# A nanobody for an ArnR1-like winged helix-turn-helix protein

The target is an ArnR1-like winged helix-turn-helix domain-containing protein from Candidatus Woesearchaeota archaeon.

Target sequence: MISDVAYLTRSEKKKQILQILEKPKTPTQISKLLKMHRSSASKILLQMEKKQFVKCLNPDDKMARYYQATEKGLKVLKELEEIEK

Starting nanobody, numbered sequentially along the chain: QVQLQESGGGLVQPGGSLRLSCAASGSTSSIEYMGWYRQPPGKQREWVATINRLLDAVYADSVKGRFAISRDNAKNTVYLQMNDLKPEDTAVYYCNAHGGRSRSWGQGTQVTVSS

The two are predicted to dock like this:
Amino acid sequence: MISDVAYLTRSEKKKQILQILEKPKTPTQISKLLKMHRSSASKILLQMEKKQFVKCLNPDDKMARYYQATEKGLKVLKELEEIEK
Amino acid sequence: QVQLQESGGGLVQPGGSLRLSCAASGSTSSIEYMGWYRQPPGKQREWVATINRLLDAVYADSVKGRFAISRDNAKNTVYLQMNDLKPEDTAVYYCNAHGGRSRSWGQGTQVTVSS
Repeated sequence: MISDVAYLTRSEKKKQILQILEKPKTPTQISKLLKMHRSSASKILLQMEKKQFVKCLNPDDKMARYYQATEKGLKVLKELEEIEK
Repeated sequence: QVQLQESGGGLVQPGGSLRLSCAASGSTSSIEYMGWYRQPPGKQREWVATINRLLDAVYADSVKGRFAISRDNAKNTVYLQMNDLKPEDTAVYYCNAHGGRSRSWGQGTQVTVSS
């Protein structure tokens, strides 16, 4: 079992995803902003949702899913940023 | 458990407006997101809009610019203002609430847009 901060330090992409998800975004929007494959963004979002760092706002939709950082996710991001100063 | 009760549906002419309401009761402290889905005649239920506790809202493309979702956290009530209504907006509209792993649905309210 790893700490929430360590979980984020192990992946620059997870940190970057949290940084841009204060407002909701789709995997397509995330992939364009972070210059990554959409499938990679989707996979990472599912992993982070399982850890409760992000949440899908429209989980019953079959087309485009919007994700947003949770209060937990933003709090852990703030803790990480304080450590990295 | 969370119980959801929709209201405000009805018959309206094209170009008209309706405002739907959905009041949540029961174990409402766990609700993070509230939203609206709709089921047009003969079609699958489709997402319309979602709003979080901080009042950040997202919309399906088909309703952007015409529909506005809002939320009164003190009343645990979500609203859907529907403007410039079109026949294709005809559907049963369902309220939805979720938080953590819990999700709840209302019984639905009929909206009919016809001449």

All structures here are computed, so every effect on binding is a prediction rather than a measurement.

## CDR1 and the target's K55 and L57

Round 1 changes the nanobody with Y33->K, Y59->F and R101->W, and predicted affinity falls. Y33, in CDR1, rests against K55 and L57 on a target strand, while the other two positions contribute little contact. A lysine at 33 would replace a broad ring with a positive charge beside the target's own lysine. That may matter, though the variant has no reliable pose to inspect.

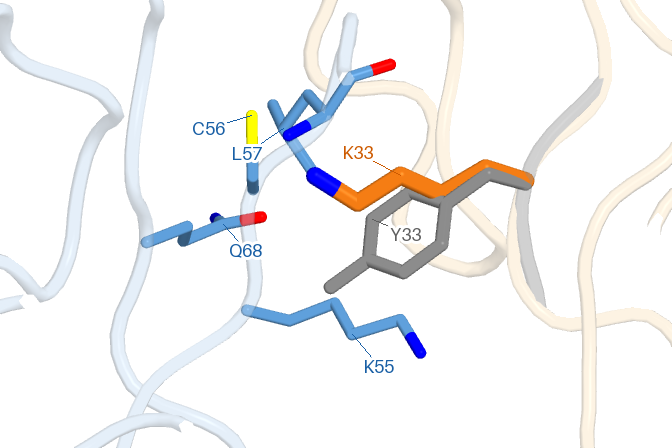
Y33->K laid onto the earlier pose near target K55, L57 and Q68, with the old side chain gray, the new one orange and target residues blue. Only one of the repeated predictions is pictured each time, with dashes for its possible hydrogen bonds; a bond that most other predictions lack is treated as absent in the text.

Round 2 tries Y33->G, N52->H and G100->R, which together are predicted to diminish binding. Glycine removes the ring altogether. In CDR2, histidine replaces an asparagine that hydrogen-bonds to target Q68, and in CDR3, arginine arrives where the backbone bonds to target K55. Any of these could account for the uncertain placement that results.

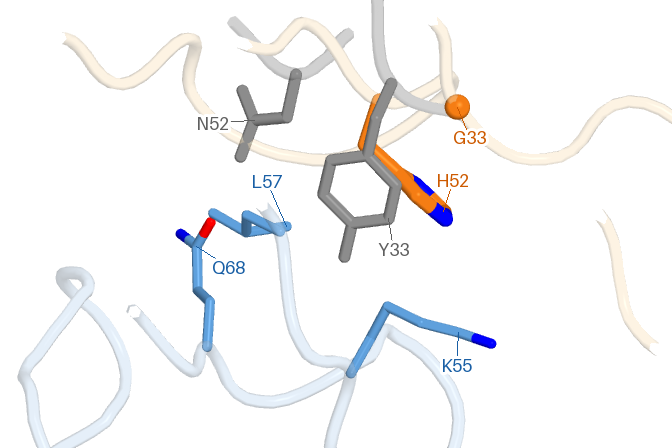
Y33->G and N52->H with target K55, L57 and Q68.

In round 3, Y33->K returns alongside H98->E, and the predicted effect is negative. H98, in CDR3, lies against target P59, so both changes put charges where rings met largely nonpolar surface. The glutamate might also be repelled by nearby target D60. No convincing complex emerges.

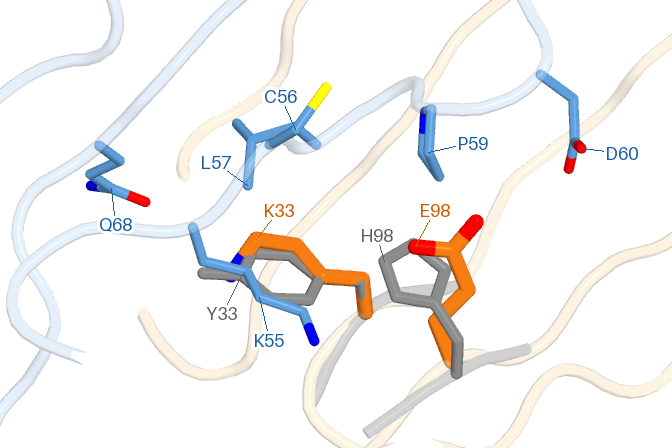
Y33->K and H98->E overlaid on the earlier pose, near target K55, L57, P59 and D60.

## CDR2 and the target's L57, Q68 and K23

Round 4 combines Y33->R, T50->D and N52->Q. Predicted affinity decreases. The nanobody's T50 touches target L57 and hydrogen-bonds to its backbone, a job that suits a charged aspartate poorly because it normally has no side-chain hydrogen to donate. Glutamine lengthens the amide that meets target Q68, and position 33 again loses its ring. The model cannot settle on a binding mode.

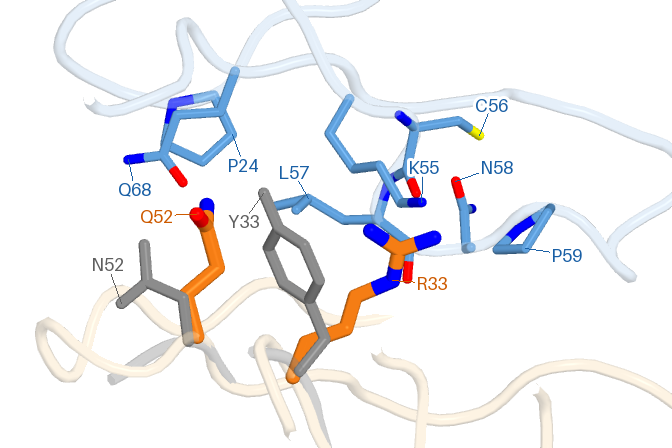
Y33->R and N52->Q placed on the earlier pose, with target P24, K55, L57 and Q68.

Round 5 swaps an amide and an acid with N52->D and D56->N, and this is predicted to be damaging. Both original residues hydrogen-bond to target Q68, and D56 also forms a salt bridge with target K23. The pair keeps its net charge, yet the pose becomes unreliable, which suggests that the location of the charge matters. The starting design remains the running best.

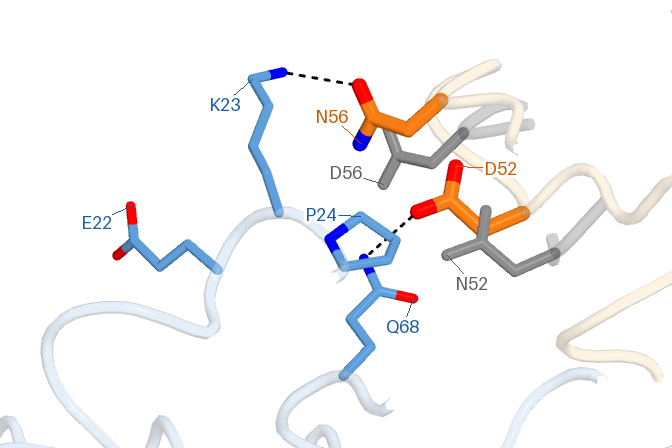
D56->N and N52->D with target E22, K23, P24 and Q68.

## CDR3 and CDR1 along the target's strand

Round 6 brings T28->V, H98->M and G100->L, and predicted affinity rises. M98 keeps the contact with target P59 and also reaches target L57. L100 preserves the backbone hydrogen bond to target K55 while its side chain meets target T70, and V28 stays clear of the target.

The added nonpolar contact plausibly outweighs a new drawback, the approach of the nanobody's E32 to the like-charged target E71, though no single change can be credited. All three carry forward into the running best.

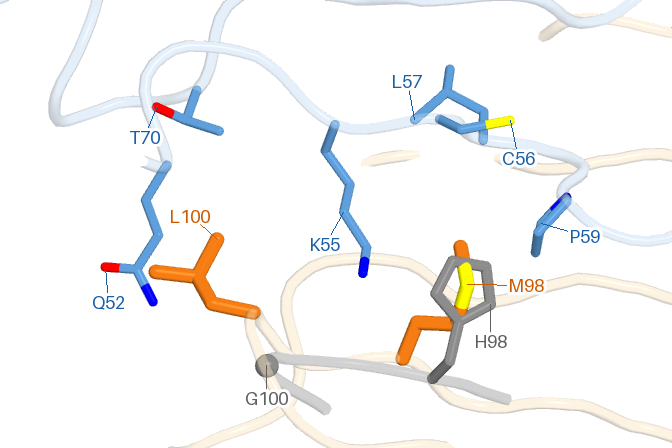
H98->M and G100->L beside target K55, L57, P59 and T70.

With Y33->R and D56->I in round 7, predicted affinity falls sharply. Isoleucine can make neither the salt bridge to target K23 nor the hydrogen bond to target Q68, and arginine brings positive charge toward target K55. Either could be why the model no longer places the nanobody with confidence.

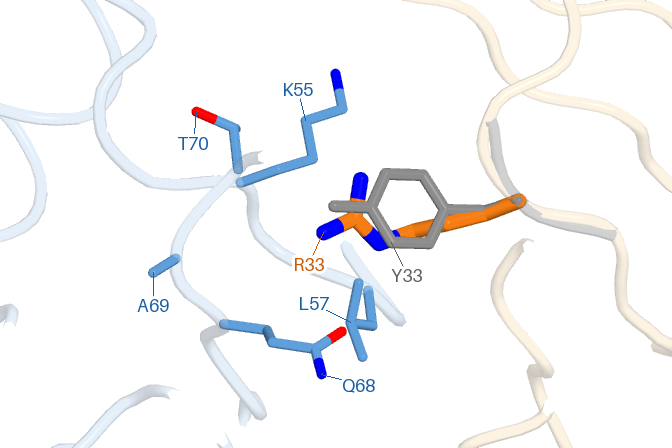
Y33->R superimposed on the earlier pose, near target K55, L57, Q68 and T70.

## CDR2 and CDR1 around the target's Q68

Round 8 introduces N52->S, L55->G and R101->T, a set predicted to be advantageous. The shorter S52 gives up the hydrogen bond to target Q68 and only grazes it. The nanobody's position 55 still has no lasting contact, and T101 brushes target Q52 much as the arginine did. The nanobody's D56 does gain contact with target P24, but the contacts offer little explanation for the result. This variant becomes the running best.

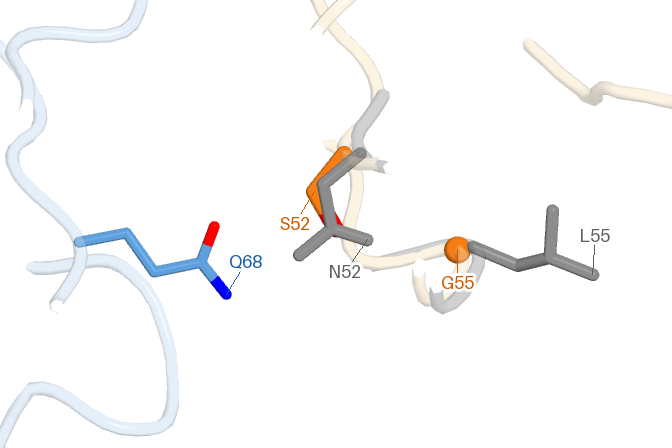
N52->S and L55->G with target Q68.

Round 9 pairs Y33->W with L100->I, and predicted affinity increases. Tryptophan covers target K55 and L57 as tyrosine did, and adds a hydrogen bond to target Q68. Its large ring offers both a nonpolar face and an NH donor, which seems to suit this mixed patch. I100 retains the backbone bond to target K55 and the contact with target T70, and now also leans on target Q52.

Nearby, M98 trades target P59 for K55, and the nanobody's V58 loses touch with target L57. Both changes join the running best, although their separate contributions are unknown.

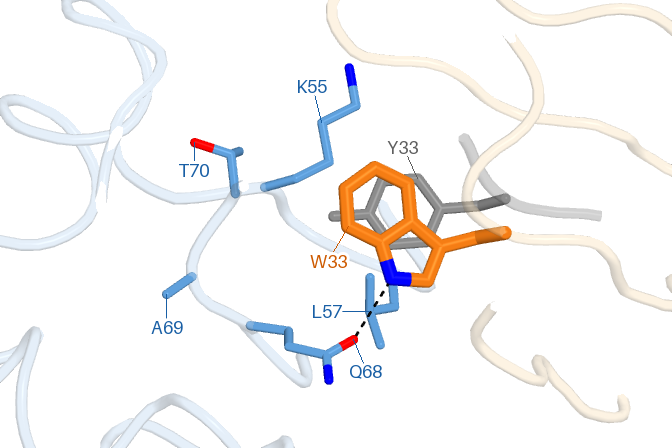
Y33->W among target K55, L57, Q68 and T70.

Round 10 tests S52->F and Y59->Q. The predicted effect is strongly negative. The nanobody's S52 and Y59 make only glancing contact, with target Q68 and Y66 respectively, so little direct interaction is given up. A phenyl ring may simply be too large for position 52, but there is no dependable pose to confirm a clash.

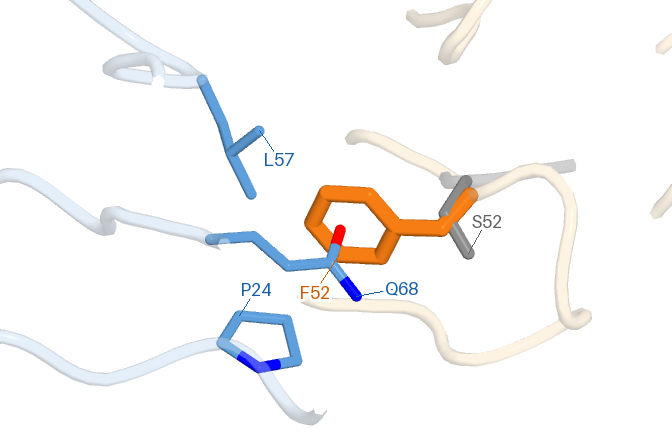
S52->F near target P24, L57 and Q68.

## The rim of the interface and the base of CDR2

In round 11, Y59->H and G99->R are predicted to be tolerated, with affinity about unchanged. H59 loses the tyrosine's faint contact with target Y66, and R99 merely skims target K55, as glycine did. Both positions appear peripheral enough to accept these side chains. The running best stays as it is.

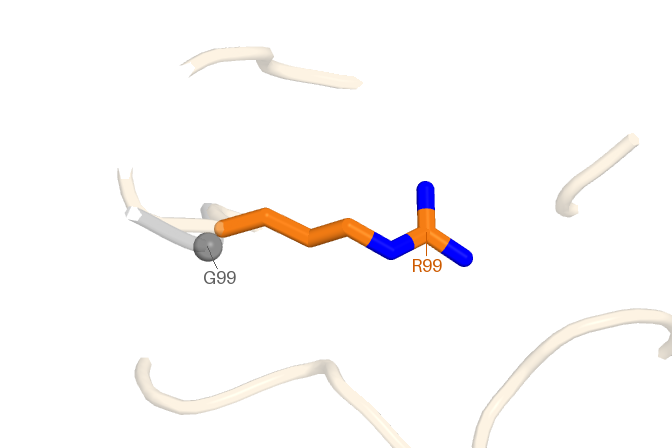
G99->R, with no target residue close enough to be drawn.

Round 12 makes S52->P and T101->V, and predicted affinity drops steeply. P52 sits more closely against target Q68, while V101 remains at the fringe of target Q52. However, the whole pose shifts, and the nanobody's D56 loses its contact with target P24 and its hydrogen bond to target Q68. Proline restricts the backbone and may reshape CDR2 at a cost that closer packing cannot repay.

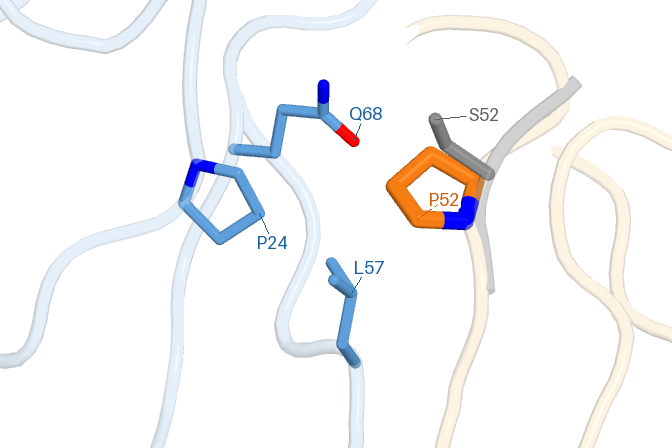
S52->P with target P24, L57 and Q68.

The changes in round 13 are S52->E, Y59->D and M98->Y, and they are predicted to diminish binding greatly. Two acids enter CDR2, near target Q68 and Y66, and a rigid ring replaces the flexible methionine lying against target K55 and L57. Burying charge or crowding the strand could each be costly. With no trustworthy pose, the cause stays open.

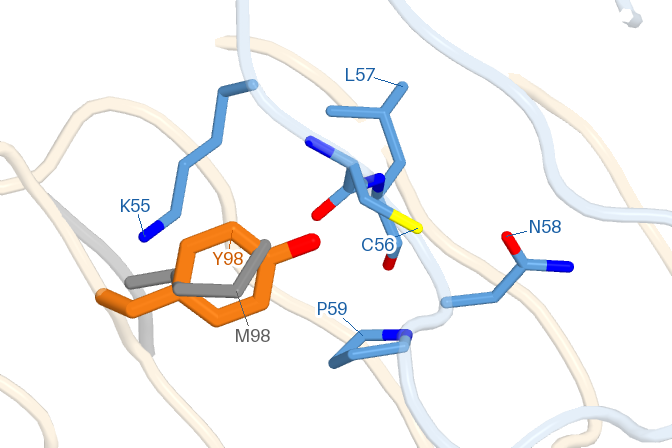
M98->Y laid onto the earlier pose, along target K55, C56, L57, N58 and P59.

Round 14 takes T50->P together with G99->R, and the pair is predicted to be highly damaging. P50 still touches target L57 but cannot hydrogen-bond to its backbone, and R103 in CDR3 slips away from target P59. New contacts, from the nanobody's E32 to target E71 and from W33 to target T70, do not rescue the design. Since G99->R was part of a tolerated pair in round 11, suspicion falls on the proline, which may strain the base of CDR2.

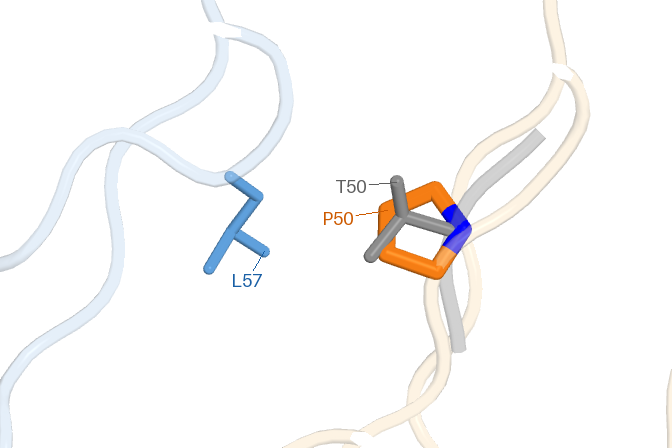
T50->P next to target L57.

## The target's Q68, T70 and E71

Round 15 applies S52->N and G99->T, which are predicted to boost binding. The restored asparagine rests against target Q68 more fully than serine, though without its original hydrogen bond, and T99 hardly meets target K55. W33 extends to target T70, while the nanobody's E32 settles against E71, in a target helix, and hydrogen-bonds to its backbone.

There are losses too: framework W47 leaves target D61, the nanobody's D56 leaves target P24, and T50 no longer bonds to the backbone of target L57. Round 14 showed the same gains at E32 and W33 and the same lost T50 bond with the opposite outcome, so those contacts alone explain neither result. Both changes enter the running best.

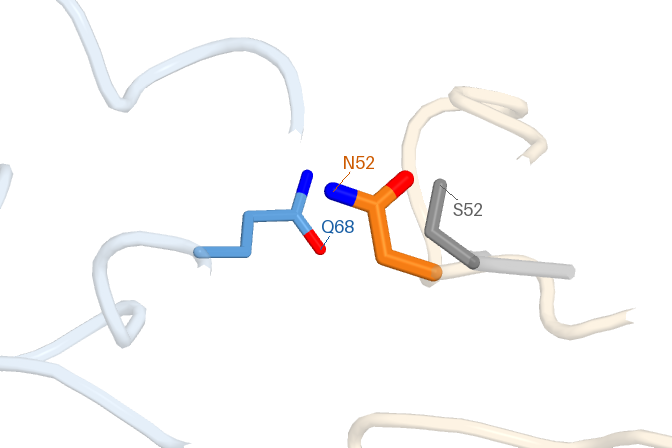
S52->N beside target Q68.

For round 16, the changes are T50->E and I100->T, and predicted affinity decreases markedly. Glutamate would put a charge against nonpolar target L57. Threonine keeps isoleucine's branched shape but offers a smaller, more polar surface to target Q52 and T70. The resulting pose is too uncertain to show which matters more.

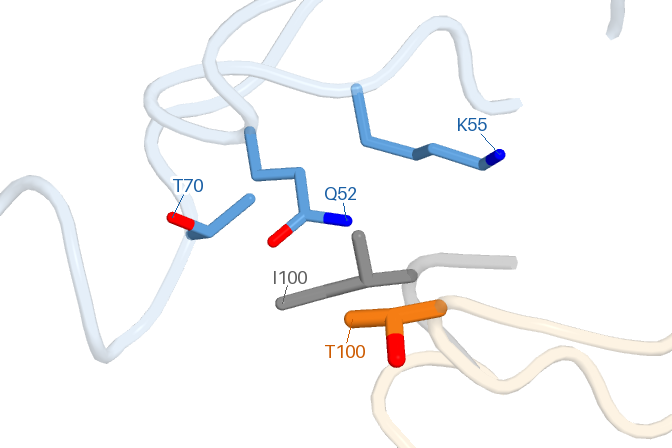
I100->T overlaid on the earlier pose, with target Q52, K55 and T70.

Round 17 tries E32->H, W33->Q and I100->Y. Predicted affinity falls a long way. Histidine would relieve the like-charge pairing with target E71, but replaces the residue bonding to its backbone. Glutamine cannot match tryptophan's coverage of target K55, L57 and T70, and tyrosine may be too bulky between target Q52 and T70. The model finds no credible arrangement.

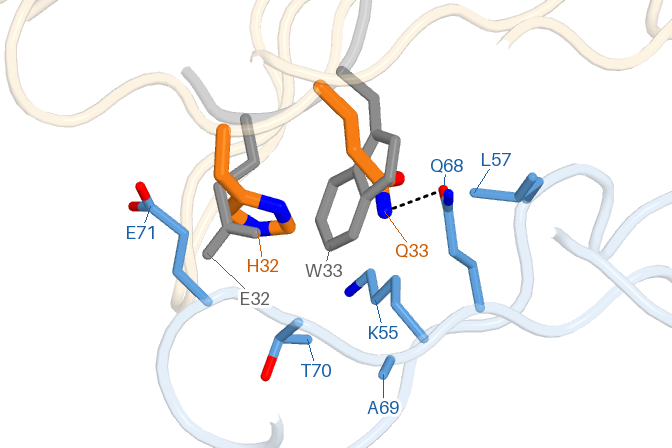
W33->Q and E32->H near target K55, L57, Q68, T70 and E71.

## What the target wants

The best design overall comes from round 15. It has a confidently modelled interface and is predicted to bind far better than the start, carrying T28->V, Y33->W, L55->G, H98->M, G99->T, G100->I and R101->T.

Final sequence: QVQLQESGGGLVQPGGSLRLSCAASGSVSSIEWMGWYRQPPGKQREWVATINRLGDAVYADSVKGRFAISRDNAKNTVYLQMNDLKPEDTAVYYCNAMTITSRSWGQGTQVTVSS

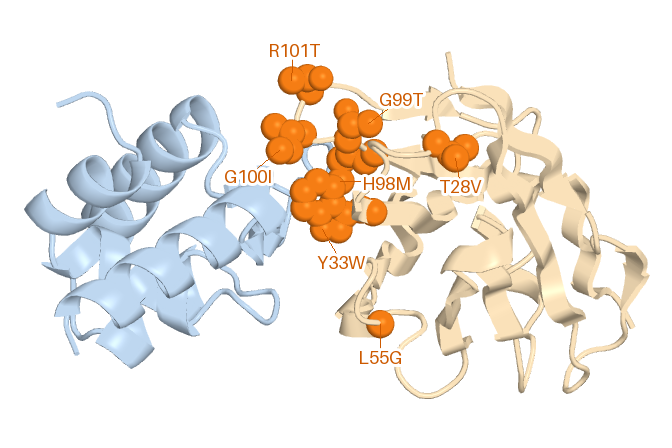
The final complex, with the target pale blue, the nanobody pale orange and side chains that differ from the start as orange spheres.

The predictions favor a nonpolar cover over target K55, L57 and T70. That means an aromatic residue at nanobody position 33, with tryptophan also able to bond to target Q68, a flexible hydrophobic residue such as methionine at 98, and leucine or isoleucine at 100, whose backbone bonds to target K55. In CDR2, they favor small, uncharged residues: threonine at 50 against target L57, and asparagine or serine at 52 beside target Q68.

Around this center, the nanobody's W47 and V58 meet target Y66, and its E32 bonds to the backbone of target E71. Complementary charges complete the modelled interface, with nanobody D56 paired to target K23, R53 to target E71 and R103 to target D60. Of these pairings, only the one at D56 is probed by changes.

The predictions disfavor losing the ring at 33 or the acid at 56, putting acids or proline at 50 or 52, and placing rings at 52 or tyrosine at 98 or 100. Every round changes several residues at once, so these are patterns across variants, and no single substitution is tested alone.